# Fitting a minibinder to a Streptomyces protein tyrosine phosphatase

The starting design is a three-helix minibinder of 71 residues that rests on its target, a protein tyrosine phosphatase from Streptomyces, mainly through helices 1 and 3. Nothing here is measured: every structure and outcome is a computed prediction.

Target sequence: MSARGTGLNLRAVHAAGVPPNRVFRSGDPTTVGPAEAAELAGRHGLRTALDLRSDPEVDQGGPPSALLAAGVRWVRTPVFGYPRETVHQPRPTTDAYVRYYRGIAEHSAPGCLPAVFAAAAQAADEPFLVSCSAGKDRTGVVIASLLDLAGTPDTDIVTDYAASTAGLGPHSDRFAAKWTRHGWTREEYLTHLVARPDTIRSWLAETRRTYGSVRGALLARGVGADDLTRLTDLLRKESMC

Starting design: SAEEEFIKKFWEIHEEIYKLLKASGAKSAEEKIKVVKKIFDKLYKENYDTLKLSGLSKEELFEIYADLIVP

This is the structural model for those sequences.
Amino acid sequence: MSARGTGLNLRAVHAAGVPPNRVFRSGDPTTVGPAEAAELAGRHGLRTALDLRSDPEVDQGGPPSALLAAGVRWVRTPVFGYPRETVHQPRPTTDAYVRYYRGIAEHSAPGCLPAVFAAAAQAADEPFLVSCSAGKDRTGVVIASLLDLAGTPDTDIVTDYAASTAGLGPHSDRFAAKWTRHGWTREEYLTHLVARPDTIRSWLAETRRTYGSVRGALLARGVGADDLTRLTDLLRKESMC
Amino acid sequence: SAEEEFIKKFWEIHEEIYKLLKASGAKSAEEKIKVVKKIFDKLYKENYDTLKLSGLSKEELFEIYADLIVP
């Protein structure tokens, strides 16, 4: 992979039927350096960075300065997942993560999901970035939802999600303060950095079982129908004139 | 519902802890965790009837707030 990849878990989302180089994802957007930000904004046309980090996370880590300097619009749409205690342990199971993702999608702070998808609908006619801390969980739920709205096959959604393992594993030391605070070893923490295919696959299946569709789940959380229709239309590769 | 009531209170308490933590001037993660614990203990006691609806122990709930507020 490129030796220039300094942004944490940074990549284009590759999915059949979605315009190439339209959707980008990453972990903490402050990890994108000046050269990479200039390339994203210039060569790739990146116009908007949707930042899912919470206020505490932004207060601690700061704004994505290089992306801002490159002229990328920074839009804060924090997502506060309500994690049941299931992932507050050294080796959480796939089921523990599925419950955590249900919490992100169904029990996040009021107004979070409507704001995220409204901002995405405003940004998605040009290349845009979605980020959180690791780019795995909150970003994973949002990206999987966007791809599902676009009609992307589950195999492509799962493949893109699972790529976060390679995007995070080499950078585990970045999370040392987290495992130290919990009293865990590095190796006990490393399972938190694995993006298991079955996590996102099961979350999609459970969501569809409960709500009929991902669109239905988002509507139930108050996401605007017009925003969802616009996203569907913008993210499909072929559109009518 | 009991779950909706708990979730609403959960986020209200989150915002209050974060606001008071910022006002405290704590700088290190260790200092911040101590401040969060003190504020949480008070708010947990004050809101026990609603917070018990989650079925989570006090310790479990504290760890969730600490993780969110001191990332």

Helix 1 lies against target F80, Y82 and H107 and reaches D55, P56 and D59. Helix 3 meets target P83, H88 and R181. Each variant alters the current lead, the best binder design so far.

## Variant 1

Binder E60 has no steady target contact, while binder P71 rests on target P56 and E57 and hydrogen-bonds through its backbone to Q60. What's the verdict on E to R at position 60 with P to A at position 71?

Prediction: Unfavourable, with weaker binding expected. The arginine only grazes target E85 and H88. The alanine keeps the proline's neighbours but loses the hydrogen bond, perhaps because the chain end is less rigid.

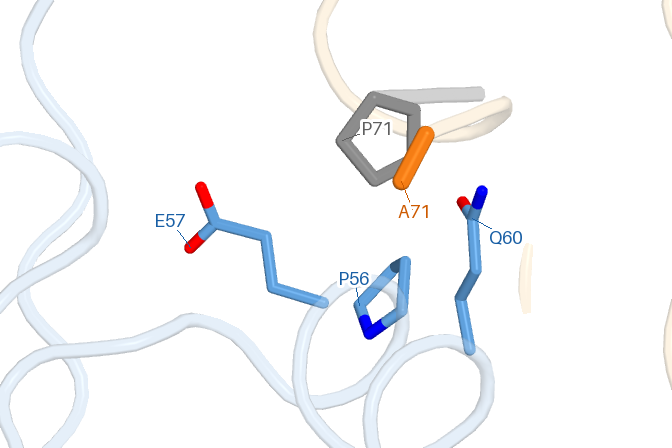
P to A at position 71 near target P56, E57 and Q60, with the old side chain gray, the new one orange and target residues blue. These views use one predicted model apiece and draw its polar contacts as dashes; the discussion ignores those that don't recur across predictions.

## Variant 2

In helix 3, binder E63 and A66 only brush target H88 and R181, respectively. A colleague expects poorer binding from E to Y at position 63 with A to L at position 66. Do you agree?

Prediction: No, modelled binding is stronger, and this becomes the current lead. Both new side chains lie against target R181, and the tyrosine also meets H182. Covering these residues probably outweighs losing the salt bridge from binder K22 to target D59.

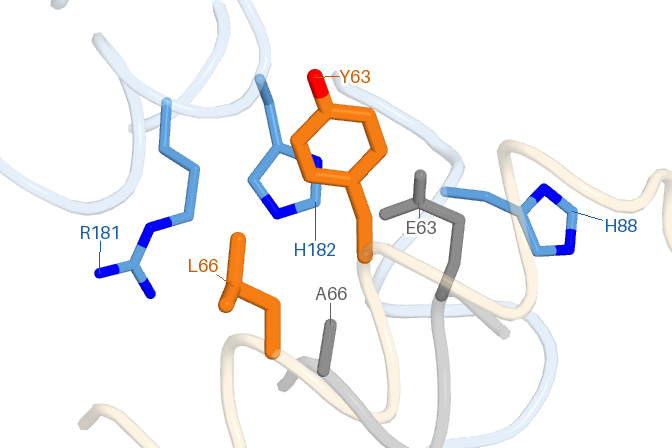
E to Y at position 63 and A to L at position 66, with target H88, R181 and H182.

## Variant 3

Binder Y18, in helix 1, touches target D55 and P56 and hydrogen-bonds to D59; binder L56, in a loop, grazes target Y82. Will Y to M at position 18 with L to Y at position 56 worsen predicted binding?

Prediction: Yes, it is worse. The new tyrosine reaches target Y82 and R84, but the methionine holds only P56, and binder W11 leaves target G81. The helix 1 losses may outweigh the loop's gain.

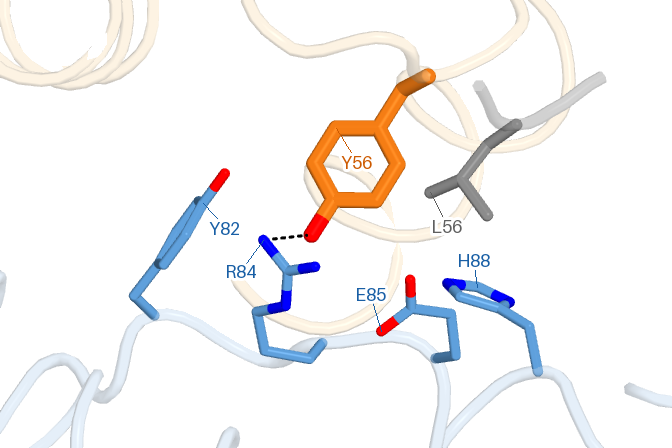
L to Y at position 56, with target Y82, R84, E85 and H88.

## Variant 4

Binder Y18 contacts target D55, P56 and D59, and binder L66 leans on target R181. What's the verdict on Y to F at position 18 with L to R at position 66?

Prediction: Strongly unfavourable, with much weaker binding expected. The binder cannot be placed reliably, so its contacts are unknown. Repulsion between the new arginine and target R181 is one possible cause.

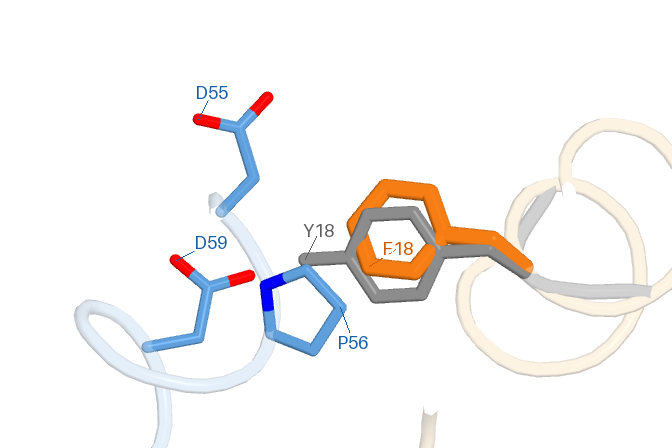
Y to F at position 18, laid onto the earlier design's pose, with target D55, P56 and D59.

## Variant 5

Binder I33, in helix 2, skims target R181, and binder E60 now rests on target H88. Is a colleague right to expect poorer binding from I to V at position 33 with E to W at position 60?

Prediction: Yes, computed binding is far poorer. The valine has no steady contact, and the tryptophan meets target E85 and H88. Its bulk may shift helix 3, since binder Y63 and D67 lose interactions with target H182, and binder L66 with target R181.

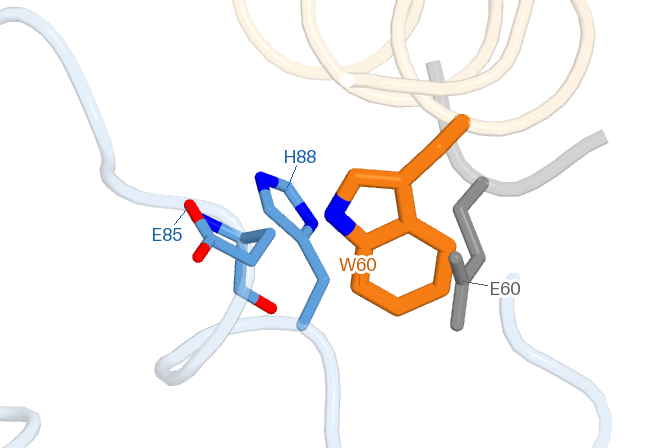
E to W at position 60, with target E85 and H88.

## Variant 6

Binder L66 lies against target R181, while binder D67 forms a salt bridge with that arginine and a hydrogen bond to target H182. Will L to Q at position 66 with D to T at position 67 worsen predicted binding?

Prediction: Yes, greatly, and no dependable arrangement emerges. Removing both a hydrophobic side chain and a negative charge probably undoes the hold on target R181.

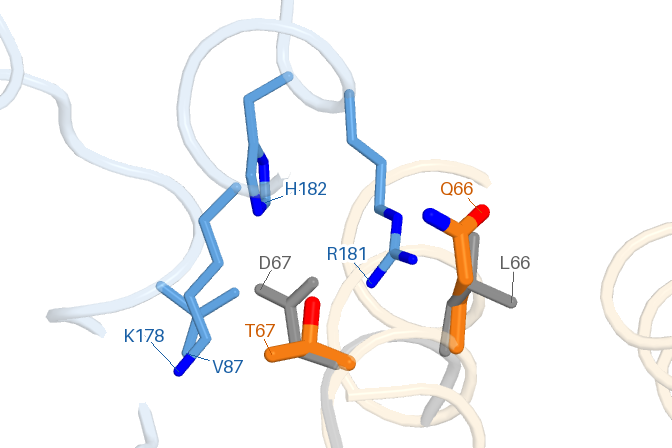
L to Q at position 66 and D to T at position 67, laid onto the earlier design's pose, with target K178, R181 and H182.

## Variant 7

Binder L68 lightly contacts target S54, P56 and P83, and the backbone of binder V70 hydrogen-bonds to target R181. What's the verdict on L to R at position 68 with V to K at position 70?

Prediction: Strongly unfavourable, with far weaker modelled binding and an uncertain placement. Added positive charge around the end of helix 3 may be poorly tolerated so near target R181.

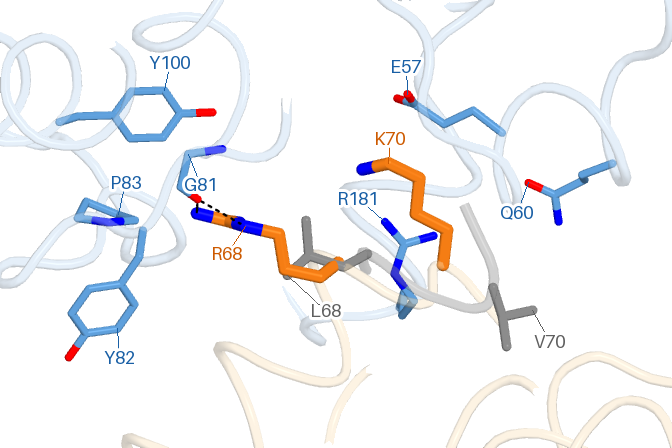
L to R at position 68 and V to K at position 70, with target E57, Q60, P83 and R181.

## Variant 8

Early in helix 1, binder E3 forms a salt bridge with target R84, and binder F6 touches target Y82. A colleague expects poorer binding from E to L at position 3 with F to N at position 6. Is that so?

Prediction: Yes, computed binding is poorer. The leucine finds no steady partner, while the asparagine hydrogen-bonds to target Y82 and binder F10 gains target P83. These gains apparently cannot replace the charge pair and aromatic packing.

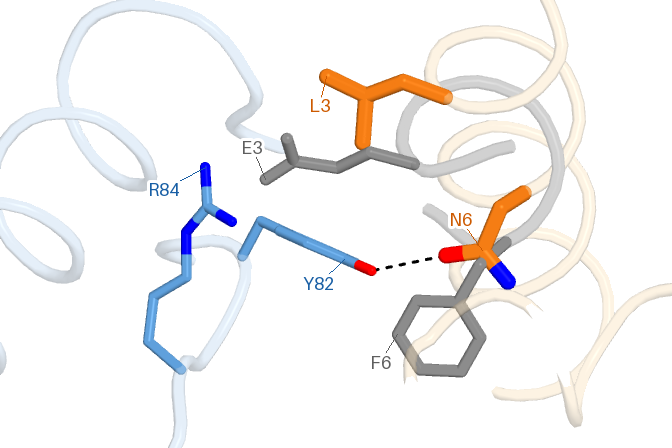
E to L at position 3 and F to N at position 6, with target Y82 and R84.

## Variant 9

Binder I7 touches target Y82 and H107, and binder L66 touches target R181. Will I to V at position 7 with L to M at position 66 worsen predicted binding?

Prediction: Yes, it is worse. The shorter valine keeps only target H107, while the methionine stays on R181. Binder I33 settles against that arginine, but binder Y63 leaves target H182. Either packing loss could contribute.

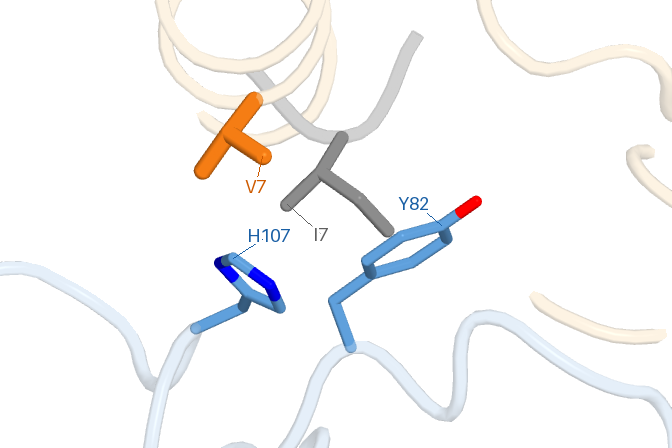
I to V at position 7, with target Y82 and H107.

## Variant 10

Binder W11 covers target F80, G81 and Y82 and hydrogen-bonds to the H107 backbone; binder Y63 covers target R181 and H182. What's the verdict on W to F at position 11 with Y to M at position 63?

Prediction: Favourable: modelled binding improves, making this the current lead. The phenylalanine meets target F80, G81, H107, S108 and A109, and the methionine retains R181 and H182. The smaller ring may fit better despite losing the hydrogen bond, though neither substitution is tested alone.

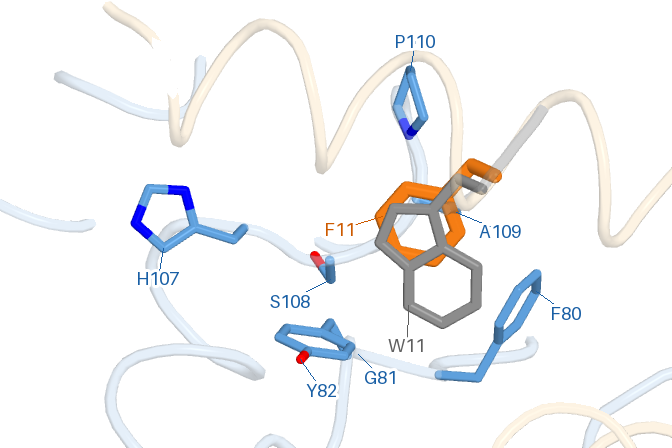
W to F at position 11, with target F80 to Y82 and H107 to P110.

## Variant 11

Binder F11 spans target F80, G81 and H107 to A109; binder Y18 touches target D55 and P56 and hydrogen-bonds to D59. Is a colleague right to expect poorer binding from F to I at position 11 with Y to F at position 18?

Prediction: No, computed binding is far stronger, and this becomes the current lead. The isoleucine sits on target G81 and A109, and the new phenylalanine on D55, P56 and D59. Binder F10, E15 and K22 gain packing against target G81, F80 and D59, respectively, suggesting that helix 1 settles closer. Variant 4 shares the position 18 substitution, which casts suspicion on its arginine.

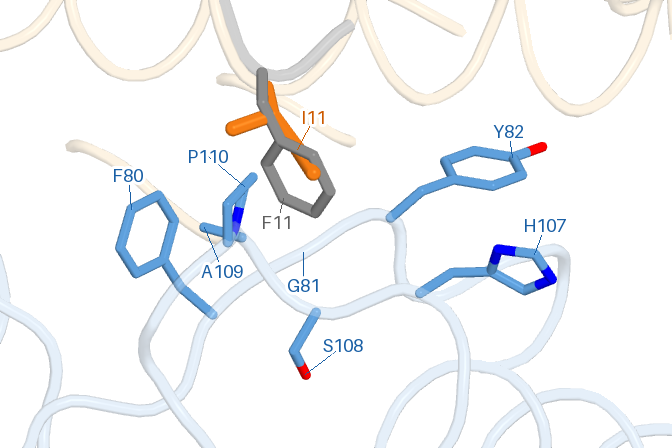
F to I at position 11, with target F80 to Y82 and H107 to P110.

## Variant 12

Binder F6 touches target Y82, and binder F10 spans target G81, Y82 and P83. Will F to L at position 6 with F to Y at position 10 worsen predicted binding?

Prediction: Yes, by a wide margin. The leucine loses steady contact and the tyrosine keeps only target P83. Binder I7 and L56 also leave target Y82, and binder E3 loses its salt bridge. New contacts with target R84 and E85 suggest a shift that fails to compensate.

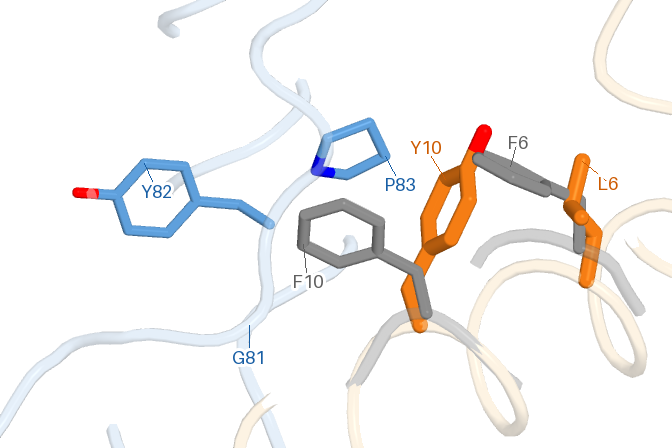
F to L at position 6 and F to Y at position 10, with target G81, Y82 and P83.

## Variant 13

Binder H14 lies against target P56 and F80, and binder F18 against target D55, P56 and D59. What's the verdict on H to R at position 14 with F to Y at position 18?

Prediction: Strongly unfavourable, with much weaker binding expected. The arginine keeps only target F80, and the tyrosine only D55 and P56. Binder F10 loses target G81 and binder K22 loses target D59, so the longer side chains may unseat helix 1.

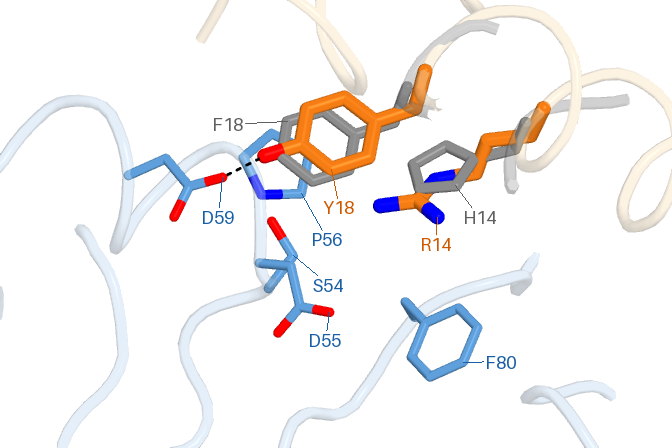
H to R at position 14 and F to Y at position 18, with target D55, P56, D59 and F80.

## Variant 14

Binder F18 covers target D55, P56 and D59, and the backbone of binder V70 bonds to target R181. A colleague expects poorer binding from F to Y at position 18 with V to L at position 70. What do you think?

Prediction: Modelled binding is indeed far poorer. The tyrosine touches target D55 and P56 and hydrogen-bonds to D59, and the leucine keeps the backbone bond, so local contacts explain little. Farther off, binder E3, F6 and I7 lose interactions with target R84 or Y82 while helix 3 gains R84 and E85, hinting at an overall shift.

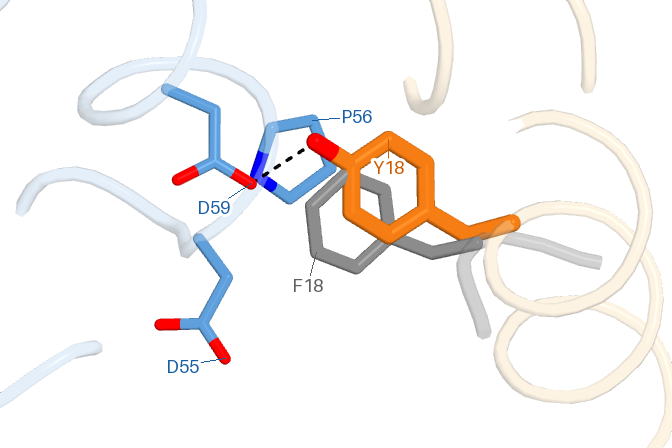
F to Y at position 18, with target D55, P56 and D59.

## Variant 15

Binder I11 sits on target G81 and A109, and binder F18 on target D55, P56 and D59. Will I to L at position 11 with F to H at position 18 worsen predicted binding?

Prediction: Yes, severely, leaving no trustworthy placement to inspect. Leucine's different branching or histidine's smaller, more polar ring could spoil the fit.

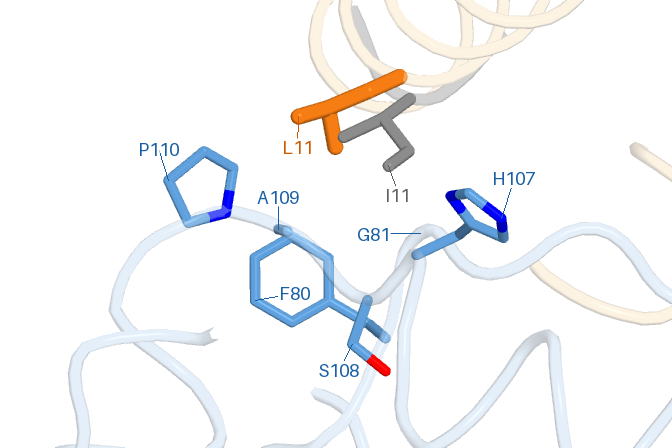
I to L at position 11, with target F80, G81 and H107 to P110.

## What this target wants from a binder

Variant 11 is the best overall, with a confidently modelled interface and far better predicted binding than the start. It carries W to I at position 11, Y to F at position 18, E to M at position 63 and A to L at position 66.

Final design: SAEEEFIKKFIEIHEEIFKLLKASGAKSAEEKIKVVKKIFDKLYKENYDTLKLSGLSKEELFMIYLDLIVP

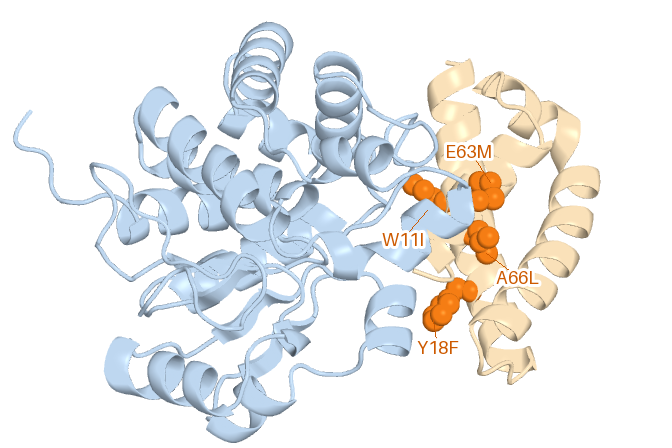
The final complex, with the target pale blue, the binder pale orange and side chains that differ from the start as orange spheres.

Because the substitutions come in pairs, preferences at single positions are inferences. On helix 1, the predictions favour phenylalanines at positions 6 and 10 and isoleucine at 7 around target Y82, isoleucine at 11 against target G81 and A109, and histidine at 14 and phenylalanine at 18 over target P56. Salt bridges from binder E3 to target R84 and binder K22 to target D59 flank this face.

On helix 3, they favour hydrophobic side chains at positions 63 and 66, best seen with methionine and leucine, and aspartate at 67, all gathered around target R181 and H182. They discourage positive charge at positions 66, 68 and 70, bulky replacements at 14 and 60, and trimming the side chains that meet target Y82.